# A nanobody against a MIP18 family-like domain-containing protein

The target is a MIP18 family-like domain-containing protein.

Target sequence: MVTVDEVTRELEKVVDPEIGLPITEMHLVDEIDIKEDGILFIRYHLTAPFCPPIFAEDIGMNIRQLTSKLDGVKKVTVILHGHALANEINQRVNPDYTPPPSP

Starting nanobody sequence: QVQLVESGGGLVQAGGSLRLSCAASGSISSDNYMGWYRQAPGKERELVAAIYSDGTAFYADSVKGRFTISRDNAKNTVYLQMNSLKPEDTAVYYCNFINIYYTGPLRKLDNYWGKGTPVTVSS

Predicted starting complex, target first:
């Protein structure tokens, strides 16, 4: 079964494309949830009040690509929160994403 | 390196239309992202619309239904058709261009900004 330490080590390789620092060092990772069946959920946010959506997508794509390669991981869902286009970005990062209903 | 040339801004009455253009030249990757951002005085820069080289487009809620982003991949040029303009659309509009490439398993982005083109919508 994959561990939080193994996941965190992969996340340290992901950098914010605007700032150039690892997202773990910037405290952008909010949740790492590891299920017994090898399903992984990772939630993250951004530091900038305005962030081009491609930067948010880049972080999410790199999180998913690196963590999906860990032994024992069958599926990874990577959820951006707190962005105006979070639903759109989450759909691009996660093939099976179903956005919550609009308010 | 990438150079961006913006055009199409100006003064227009409310309800009118403008079309912005931004041509990218230089070291252009086949996978890239082009977009329009705007900044009104005293406000933060905000996304207006963006489009990937595959044609996938995003819009800010404030412009949906009024603005259309499009691109000509042969000319590496992005367009923003702005219809039903409102005084709230008054801002400097900036072209954004991002080359997308890979170093090993990771996606890398080279980010470029235009000089900006002013748009003024009078009431």
């Amino acid at each position: 079964m994959v561990t939080v330490d193994e996941v965190t080590r992969e996340l340290e390789k992901v950098v914010d494309p605007e700032i150039g620092l690892p997202i773990t060092e910037m405290h952008l990772v909010d949740e790492i949830d590891i299920k017994e069946d090898g399903i992984l959920f990772i939630r993250y946010h951004l530091t900038a009040p305005f962030c081009p959506p491609i930067f948010a997508e880049d972080i999410g794509m790199n999180i998913r690509q690196l963590t999906s390669k860990l032994d024992g991981v069958k599926k990874v869902t990577v959820i951006l929160h707190g962005h105006a286009l979070a639903n759109e970005i989450n759909q691009r990062v996660n093939p099976d994403y179903t956005p919550p209903p609009s308010p | 390196q990438v150079q961006l040339v913006e055009s199409g801004g100006g003064l227009v009455q409310a309800g009118g239309s403008l079309r912005l253009s931004c041509a990218a030249s230089g070291s252009i990757s086949s996978d890239n992202y082009m977009g329009w951002y705007r900044q009104a005085p005293g406000k933060e820069r905000e996304l207006v619309a963006a489009i990937y080289s595959d044609g996938t487009a995003f819009y800010a809620d404030s412009v949906k239904g009024r603005f259309t982003i499009s691109r000509d991949n042969a000319k590496n040029t992005v367009y923003l058709q702005m219809n039903s303009l409102k005084p709230e659309d008054t801002a400097v509009y900036y072209c954004n261009f991002i080359n997308i490439y890979y170093t090993g398993p990771l996606r890398k982005l080279d980010n470029y900004w235009g000089k900006g083109t002013p748009v003024t919508v009078s009431s």

All structures, and all gains or losses in binding, are computed rather than measured.

## CDR2 and its partner loops

The first step examines Thr56Phe + Phe58Trp + Tyr59Trp in the binder's CDR2 (numbered sequentially along the chain), and predicted binding is enhanced. Thr56 only grazes target Arg92, whereas Phe56 lies against it. Trp58 keeps the old ring's contacts with target Pro53, Leu85, Glu88 and Arg92 and also reaches Ile89, while position 59 still just brushes target Leu85. Larger rings plausibly bury more surface, though their contributions cannot be separated here. All three enter the working design.

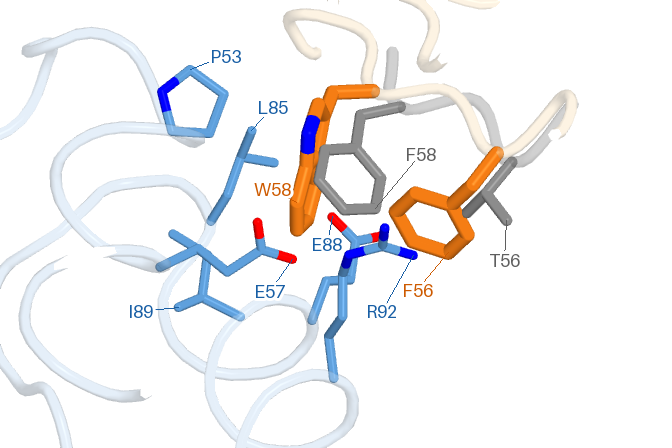
Phe58Trp and Thr56Phe, with old side chains gray and new ones orange, beside target Pro53, Leu85, Ile89 and Arg92 in blue. These views use one predicted model apiece and draw its polar contacts as dashes; the text follows the consensus of the predictions, so the two can differ.

Trp59Asp + Leu106Gln + Leu109Asn is worth a look, because it severely impairs predicted binding. In CDR3, Leu106 normally rests on target Asn62 and Leu66, and Leu109 on target Pro17, Ile54, Phe55 and Asp58. The variant cannot be placed reliably, but polar amides probably suit these largely greasy patches poorly.

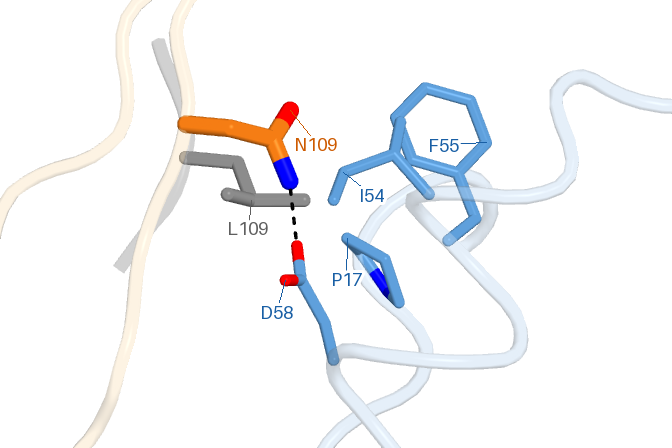
Leu109Asn beside target Pro17, Ile54, Phe55 and Asp58.

The binder with Asp54Asn is predicted to underperform the working design. Asp54 sits at the edge of contact with target Arg92, and Asn54 makes no lasting contact. The two side chains are nearly the same size, so lost attraction to the arginine's positive charge is the likely cost.

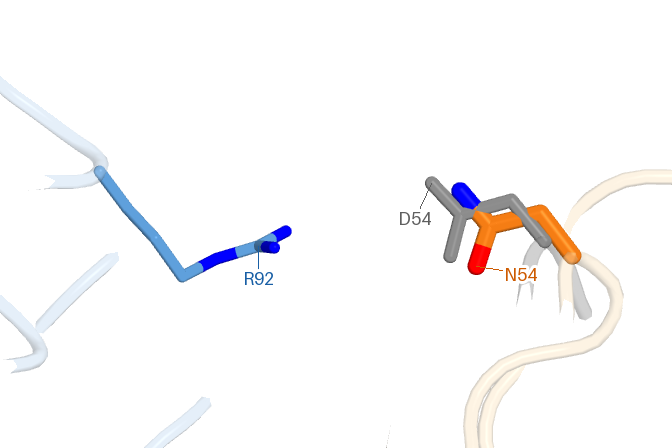
Asp54Asn near target Arg92.

Phe56Thr + Trp58Phe + Leu106Gly yields a binder expected to grip less firmly. Its position on the target is uncertain, but every side chain shrinks, presumably leaving less to cover target Arg92, Ile89 and Leu66.

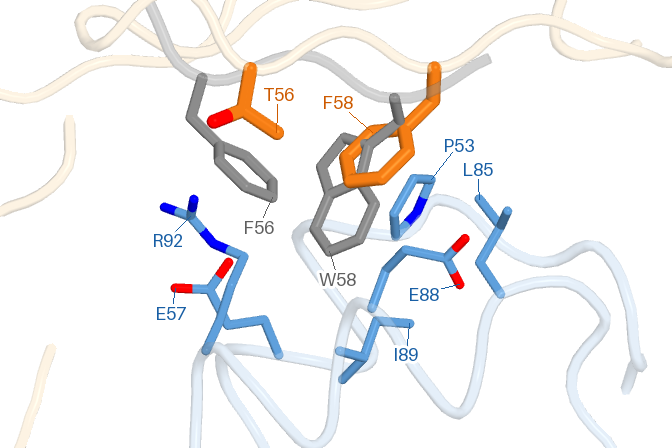
Trp58Phe and Phe56Thr with target Pro53, Leu85, Ile89 and Arg92.

The sequence containing Tyr33Met + Trp58Phe + Arg107Tyr is modelled as binding far more loosely. In the working design, Tyr33 of CDR1 covers target Ile54, and Arg107 of CDR3 forms salt bridges to target Glu57 and Asp58. No dependable arrangement emerges for the variant. Losing the charge is one plausible cause, though the other replacements may contribute.

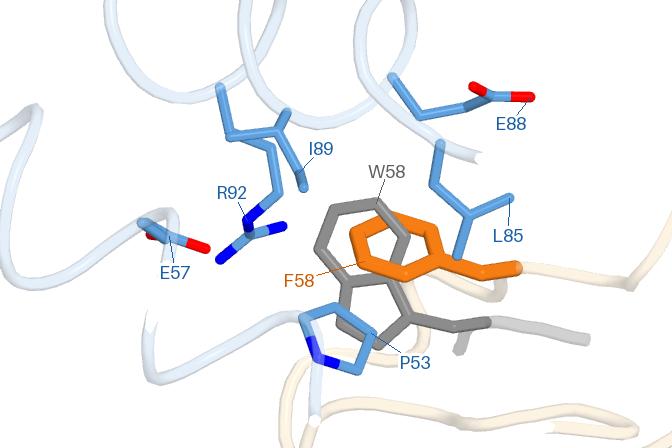
Trp58Phe among target Pro53, Leu85, Glu88, Ile89 and Arg92.

## CDR3 along the target helix

The next step examines Ser29Asp + Pro105Leu + Leu106Tyr, and computed binding is enhanced. Pro105 only skims target Gln65 and Leu66, whereas Leu105 settles against target Gln65 and Lys69. Tyr106 retains target Asn62 and Leu66, adds Val14, and hydrogen-bonds to the backbone of Val15. Tyrosine offers both a ring for packing and a hydroxyl for an exposed peptide group. Position 29 has no persistent contact before or after, so the CDR3 pair is the likelier source of the gain. All three are carried forward.

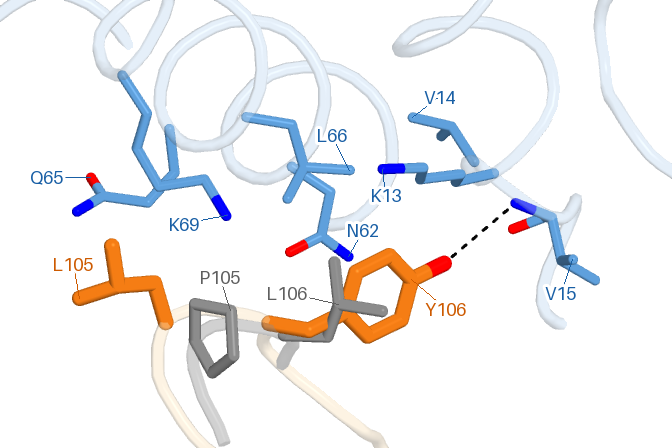
Leu106Tyr and Pro105Leu with target Val14, Val15, Asn62, Gln65, Leu66 and Lys69.

Tyr106Asn + Arg107Phe + Leu109Pro deserves a look, because it sharply impairs predicted binding. The variant has no trustworthy placement. It gives up a ring, a charge and a well-surrounded leucine at once, and proline may also distort the loop.

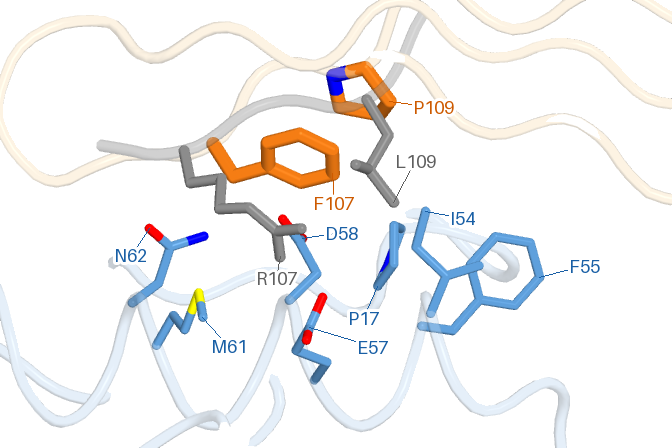
Arg107Phe and Leu109Pro, laid onto the earlier design's pose, with target Pro17, Ile54, Phe55, Glu57 and Asp58.

## The aromatic contacts and the patch around target Ile54

With Trp58Phe + Trp59Tyr + Tyr106Leu, the binder is predicted to fall short of the working design. Phe58 touches the same target residues as the tryptophan, but Leu106 loses target Val14 and the hydrogen bond to Val15. Arg107 also loses its bridge to target Asp58. Some new packing elsewhere apparently fails to compensate, and position 106 is a reasonable suspect.

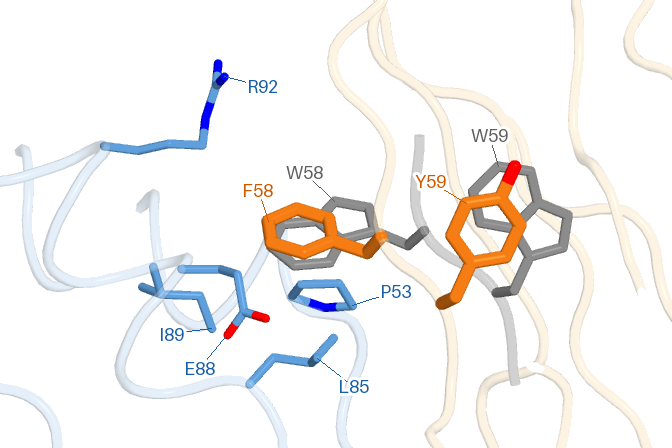
Trp58Phe and Trp59Tyr near target Pro53, Leu85, Glu88, Ile89 and Arg92.

Phe56Met yields a binder with a weaker predicted grip. Both side chains lie against target Arg92, so the difference probably lies in the kind of contact: a flat aromatic face can stack with a guanidinium group, which flexible methionine imitates poorly.

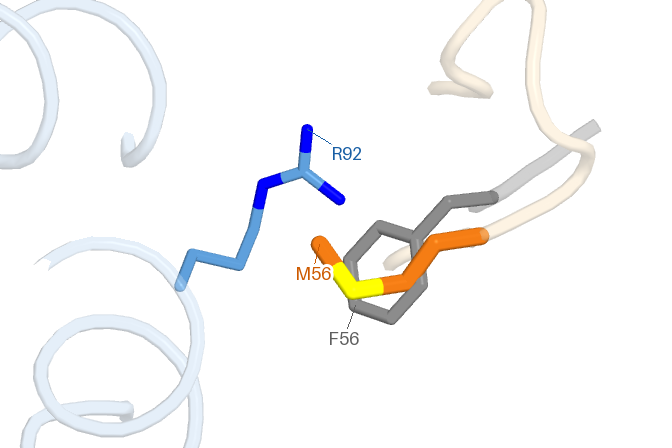
Phe56Met beside target Arg92.

The sequence containing Tyr33Arg + Tyr52Arg + Leu109Gly is expected to bind much more loosely. All three original residues touch target Ile54, and Tyr52 also hydrogen-bonds to target Glu57. The variant's binding mode is unresolved, but it probably uncovers this hydrophobic patch while bringing positive charge near target Arg92.

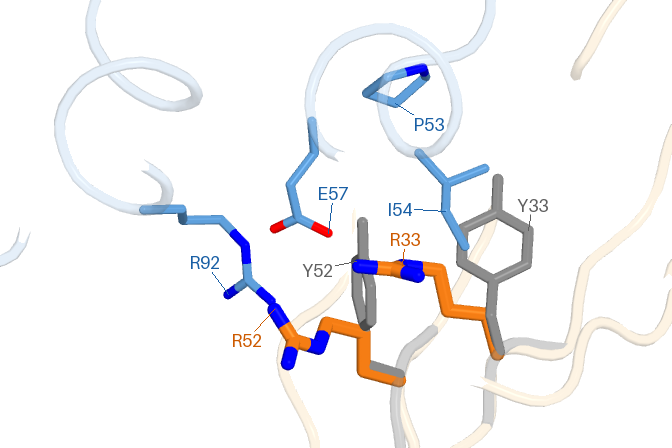
Tyr52Arg and Tyr33Arg, laid onto the earlier design's pose, with target Pro53, Ile54, Glu57 and Arg92.

Here Leu105Phe + Tyr106Arg + Leu109Tyr is examined, and predicted binding is greatly diminished. Tyr109 keeps the leucine's neighbours and even adds a hydrogen bond to target Asp58. However, positions 105 and 106 both disengage, Arg107 loses its bridge to target Glu57, and Ile98 leaves target Ile54. One new hydrogen bond seems a poor exchange for so much of CDR3's footing.

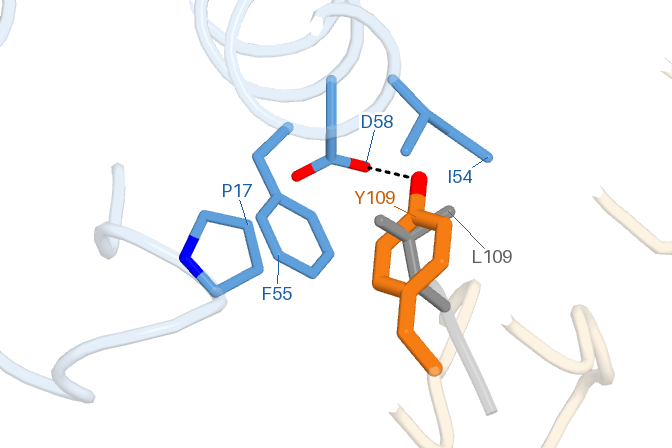
Leu109Tyr among target Pro17, Ile54, Phe55 and Asp58.

Phe56Leu merits attention, because it impairs modelled binding. Leucine still meets target Arg92 and gains Glu88, but the binder's Trp58 loses target Glu88 and Ile89, and Ile98 loses target Ile54. As with methionine, hydrophobic bulk appears not to substitute for the ring.

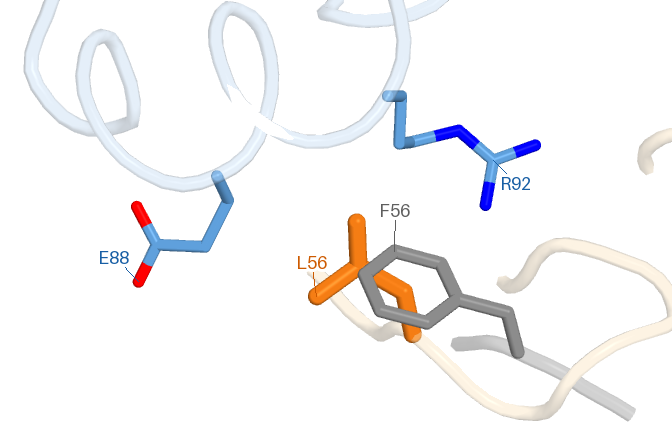
Phe56Leu beside target Glu88 and Arg92.

The binder with Phe56Thr + Trp58Phe + Tyr106Leu trails the working design in predicted binding. Thr56 trades packing for a hydrogen bond to target Arg92, Phe58 no longer reaches target Ile89, and Leu106 gives up target Val14 and Val15. Any of these could contribute.

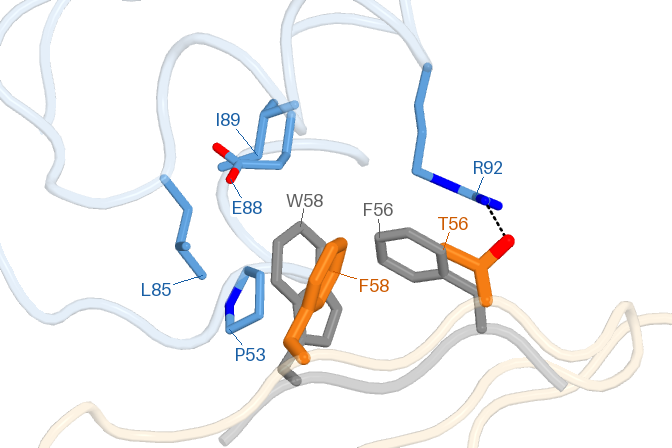
Trp58Phe and Phe56Thr beside target Pro53, Leu85, Glu88, Ile89 and Arg92.

Tyr33Asn + Leu105Gln + Arg107Phe yields a binder computed to grip far less firmly. With no credible complex to inspect, we can only infer the cause from what is removed: the ring on target Ile54, the leucine along target Gln65 and Lys69, and the charge facing target Glu57 and Asp58.

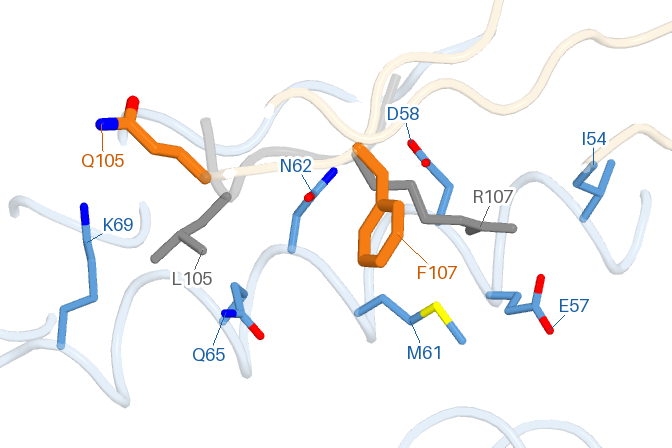
Arg107Phe and Leu105Gln, laid onto the earlier design's pose, with target Glu57, Asp58, Met61, Gln65 and Lys69.

## The loops around target Glu57 and Arg92

The sequence containing Ala57Thr is predicted to bind more tightly. This CDR2 residue lies between Phe56 and Trp58 and makes no sustained target contact in either form. Elsewhere, Asn111 gains target Phe55, and Tyr52 loses its packing against target Glu57 but keeps the hydrogen bond. These shifts do not clearly explain the gain, although a beta-branched residue might steady the local backbone. Thr57 joins the working design.

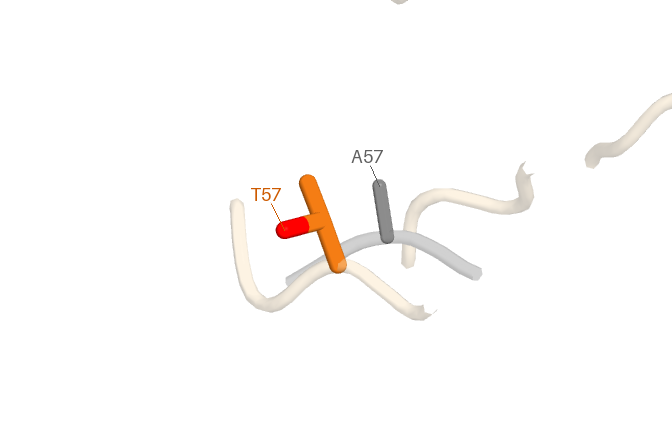
Ala57Thr, with no target residue close enough to be drawn.

This step examines Trp59Phe + Tyr106Leu + Arg107Tyr, and expected binding is greatly diminished. Position 59 loses its marginal touch on target Leu85, and Leu106 holds only target Asn62. Tyr107 preserves contact with target Met61 and the backbone hydrogen bond to Asn62, but cannot form the salt bridge to Glu57. That suggests the charge matters, though the losses at 106 confound the comparison.

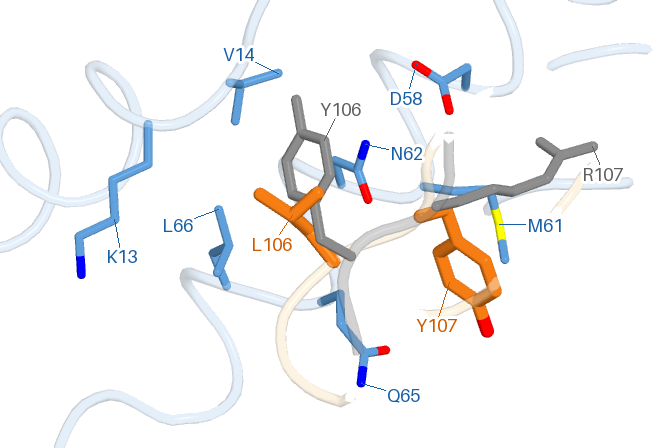
Arg107Tyr and Tyr106Leu with target Val14, Asp58, Met61, Asn62 and Leu66.

Tyr52Asp is worth a look, because it severely impairs predicted binding. Tyr52 spans target Ile54 and Arg92 and hydrogen-bonds to Glu57. Aspartate exchanges all this for a salt bridge to target Arg92, and the binder's Ile100 also loses target Ile54. The new ion pair apparently cannot repay the lost packing, and nearby target Glu57 may repel the carboxylate.

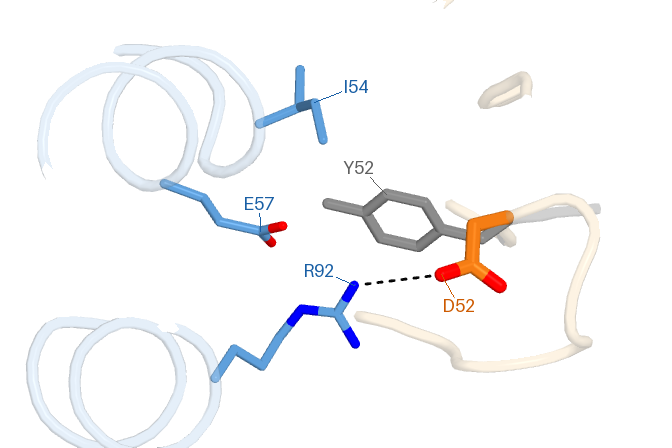
Tyr52Asp among target Ile54, Glu57 and Arg92.

The binder with Phe56Thr is predicted to underperform the working design. Threonine both touches target Arg92 and hydrogen-bonds to it, while Asn111 slips off target Phe55. This isolated return to the starting residue supports the idea that an aromatic face serves better here than a small polar partner.

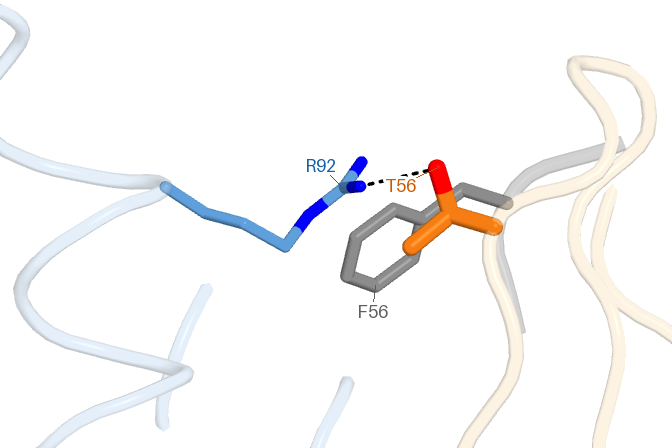
Phe56Thr beside target Arg92.

Tyr33Phe + Phe56Gln + Arg107Tyr yields a binder with a far weaker predicted grip. Its placement is too uncertain to read contacts from. Phe33 keeps a ring that could cover target Ile54, so losing the ring at target Arg92 and the charge at target Glu57 seems the likelier explanation.

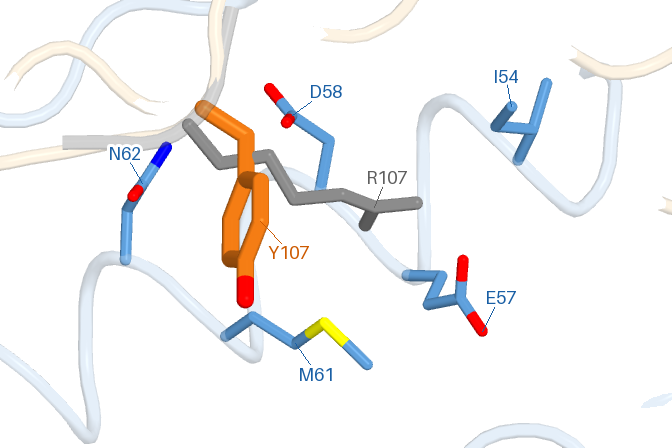
Arg107Tyr, laid onto the earlier design's pose, with target Glu57, Asp58, Met61 and Asn62.

## The whole interface

The best design carries Ser29Asp + Thr56Phe + Ala57Thr + Phe58Trp + Tyr59Trp + Pro105Leu + Leu106Tyr. It is predicted to bind far better than the starting nanobody, with moderate confidence in the modelled interface.

Final sequence: QVQLVESGGGLVQAGGSLRLSCAASGSIDSDNYMGWYRQAPGKERELVAAIYSDGFTWWADSVKGRFTISRDNAKNTVYLQMNSLKPEDTAVYYCNFINIYYTGLYRKLDNYWGKGTPVTVSS

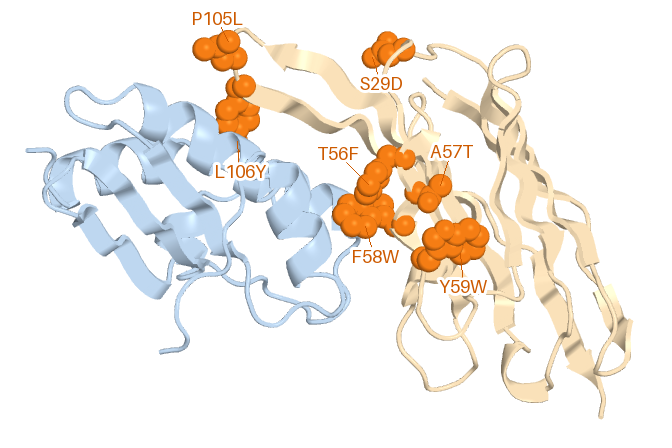
The final complex, with the target pale blue, the binder pale orange and side chains that differ from the start as orange spheres.

The predictions favor a binder that surrounds the target's hydrophobic stretch from Pro52 to Phe55, using Tyr33, framework Tyr37 and Leu47, and CDR3 Ile98, Ile100, Leu109 and Asn111. Around target Arg92 they favor aromatics. Single replacements support Tyr52 and Phe56, along with an acidic residue at 54 and threonine at 57. Trp58, Leu105 and Tyr106 extend the contact surface, though they are tested only in combinations.

The predictions also favor keeping a positive Arg107 opposite target Glu57 and a hydrophobic Leu109 against target Ile54 and Phe55. Every variant that alters either fares far worse, always alongside other replacements. The changes to avoid are giving up the rings at 52 and 56, removing the charge at 107, and trading broad packing for a lone hydrogen bond or salt bridge.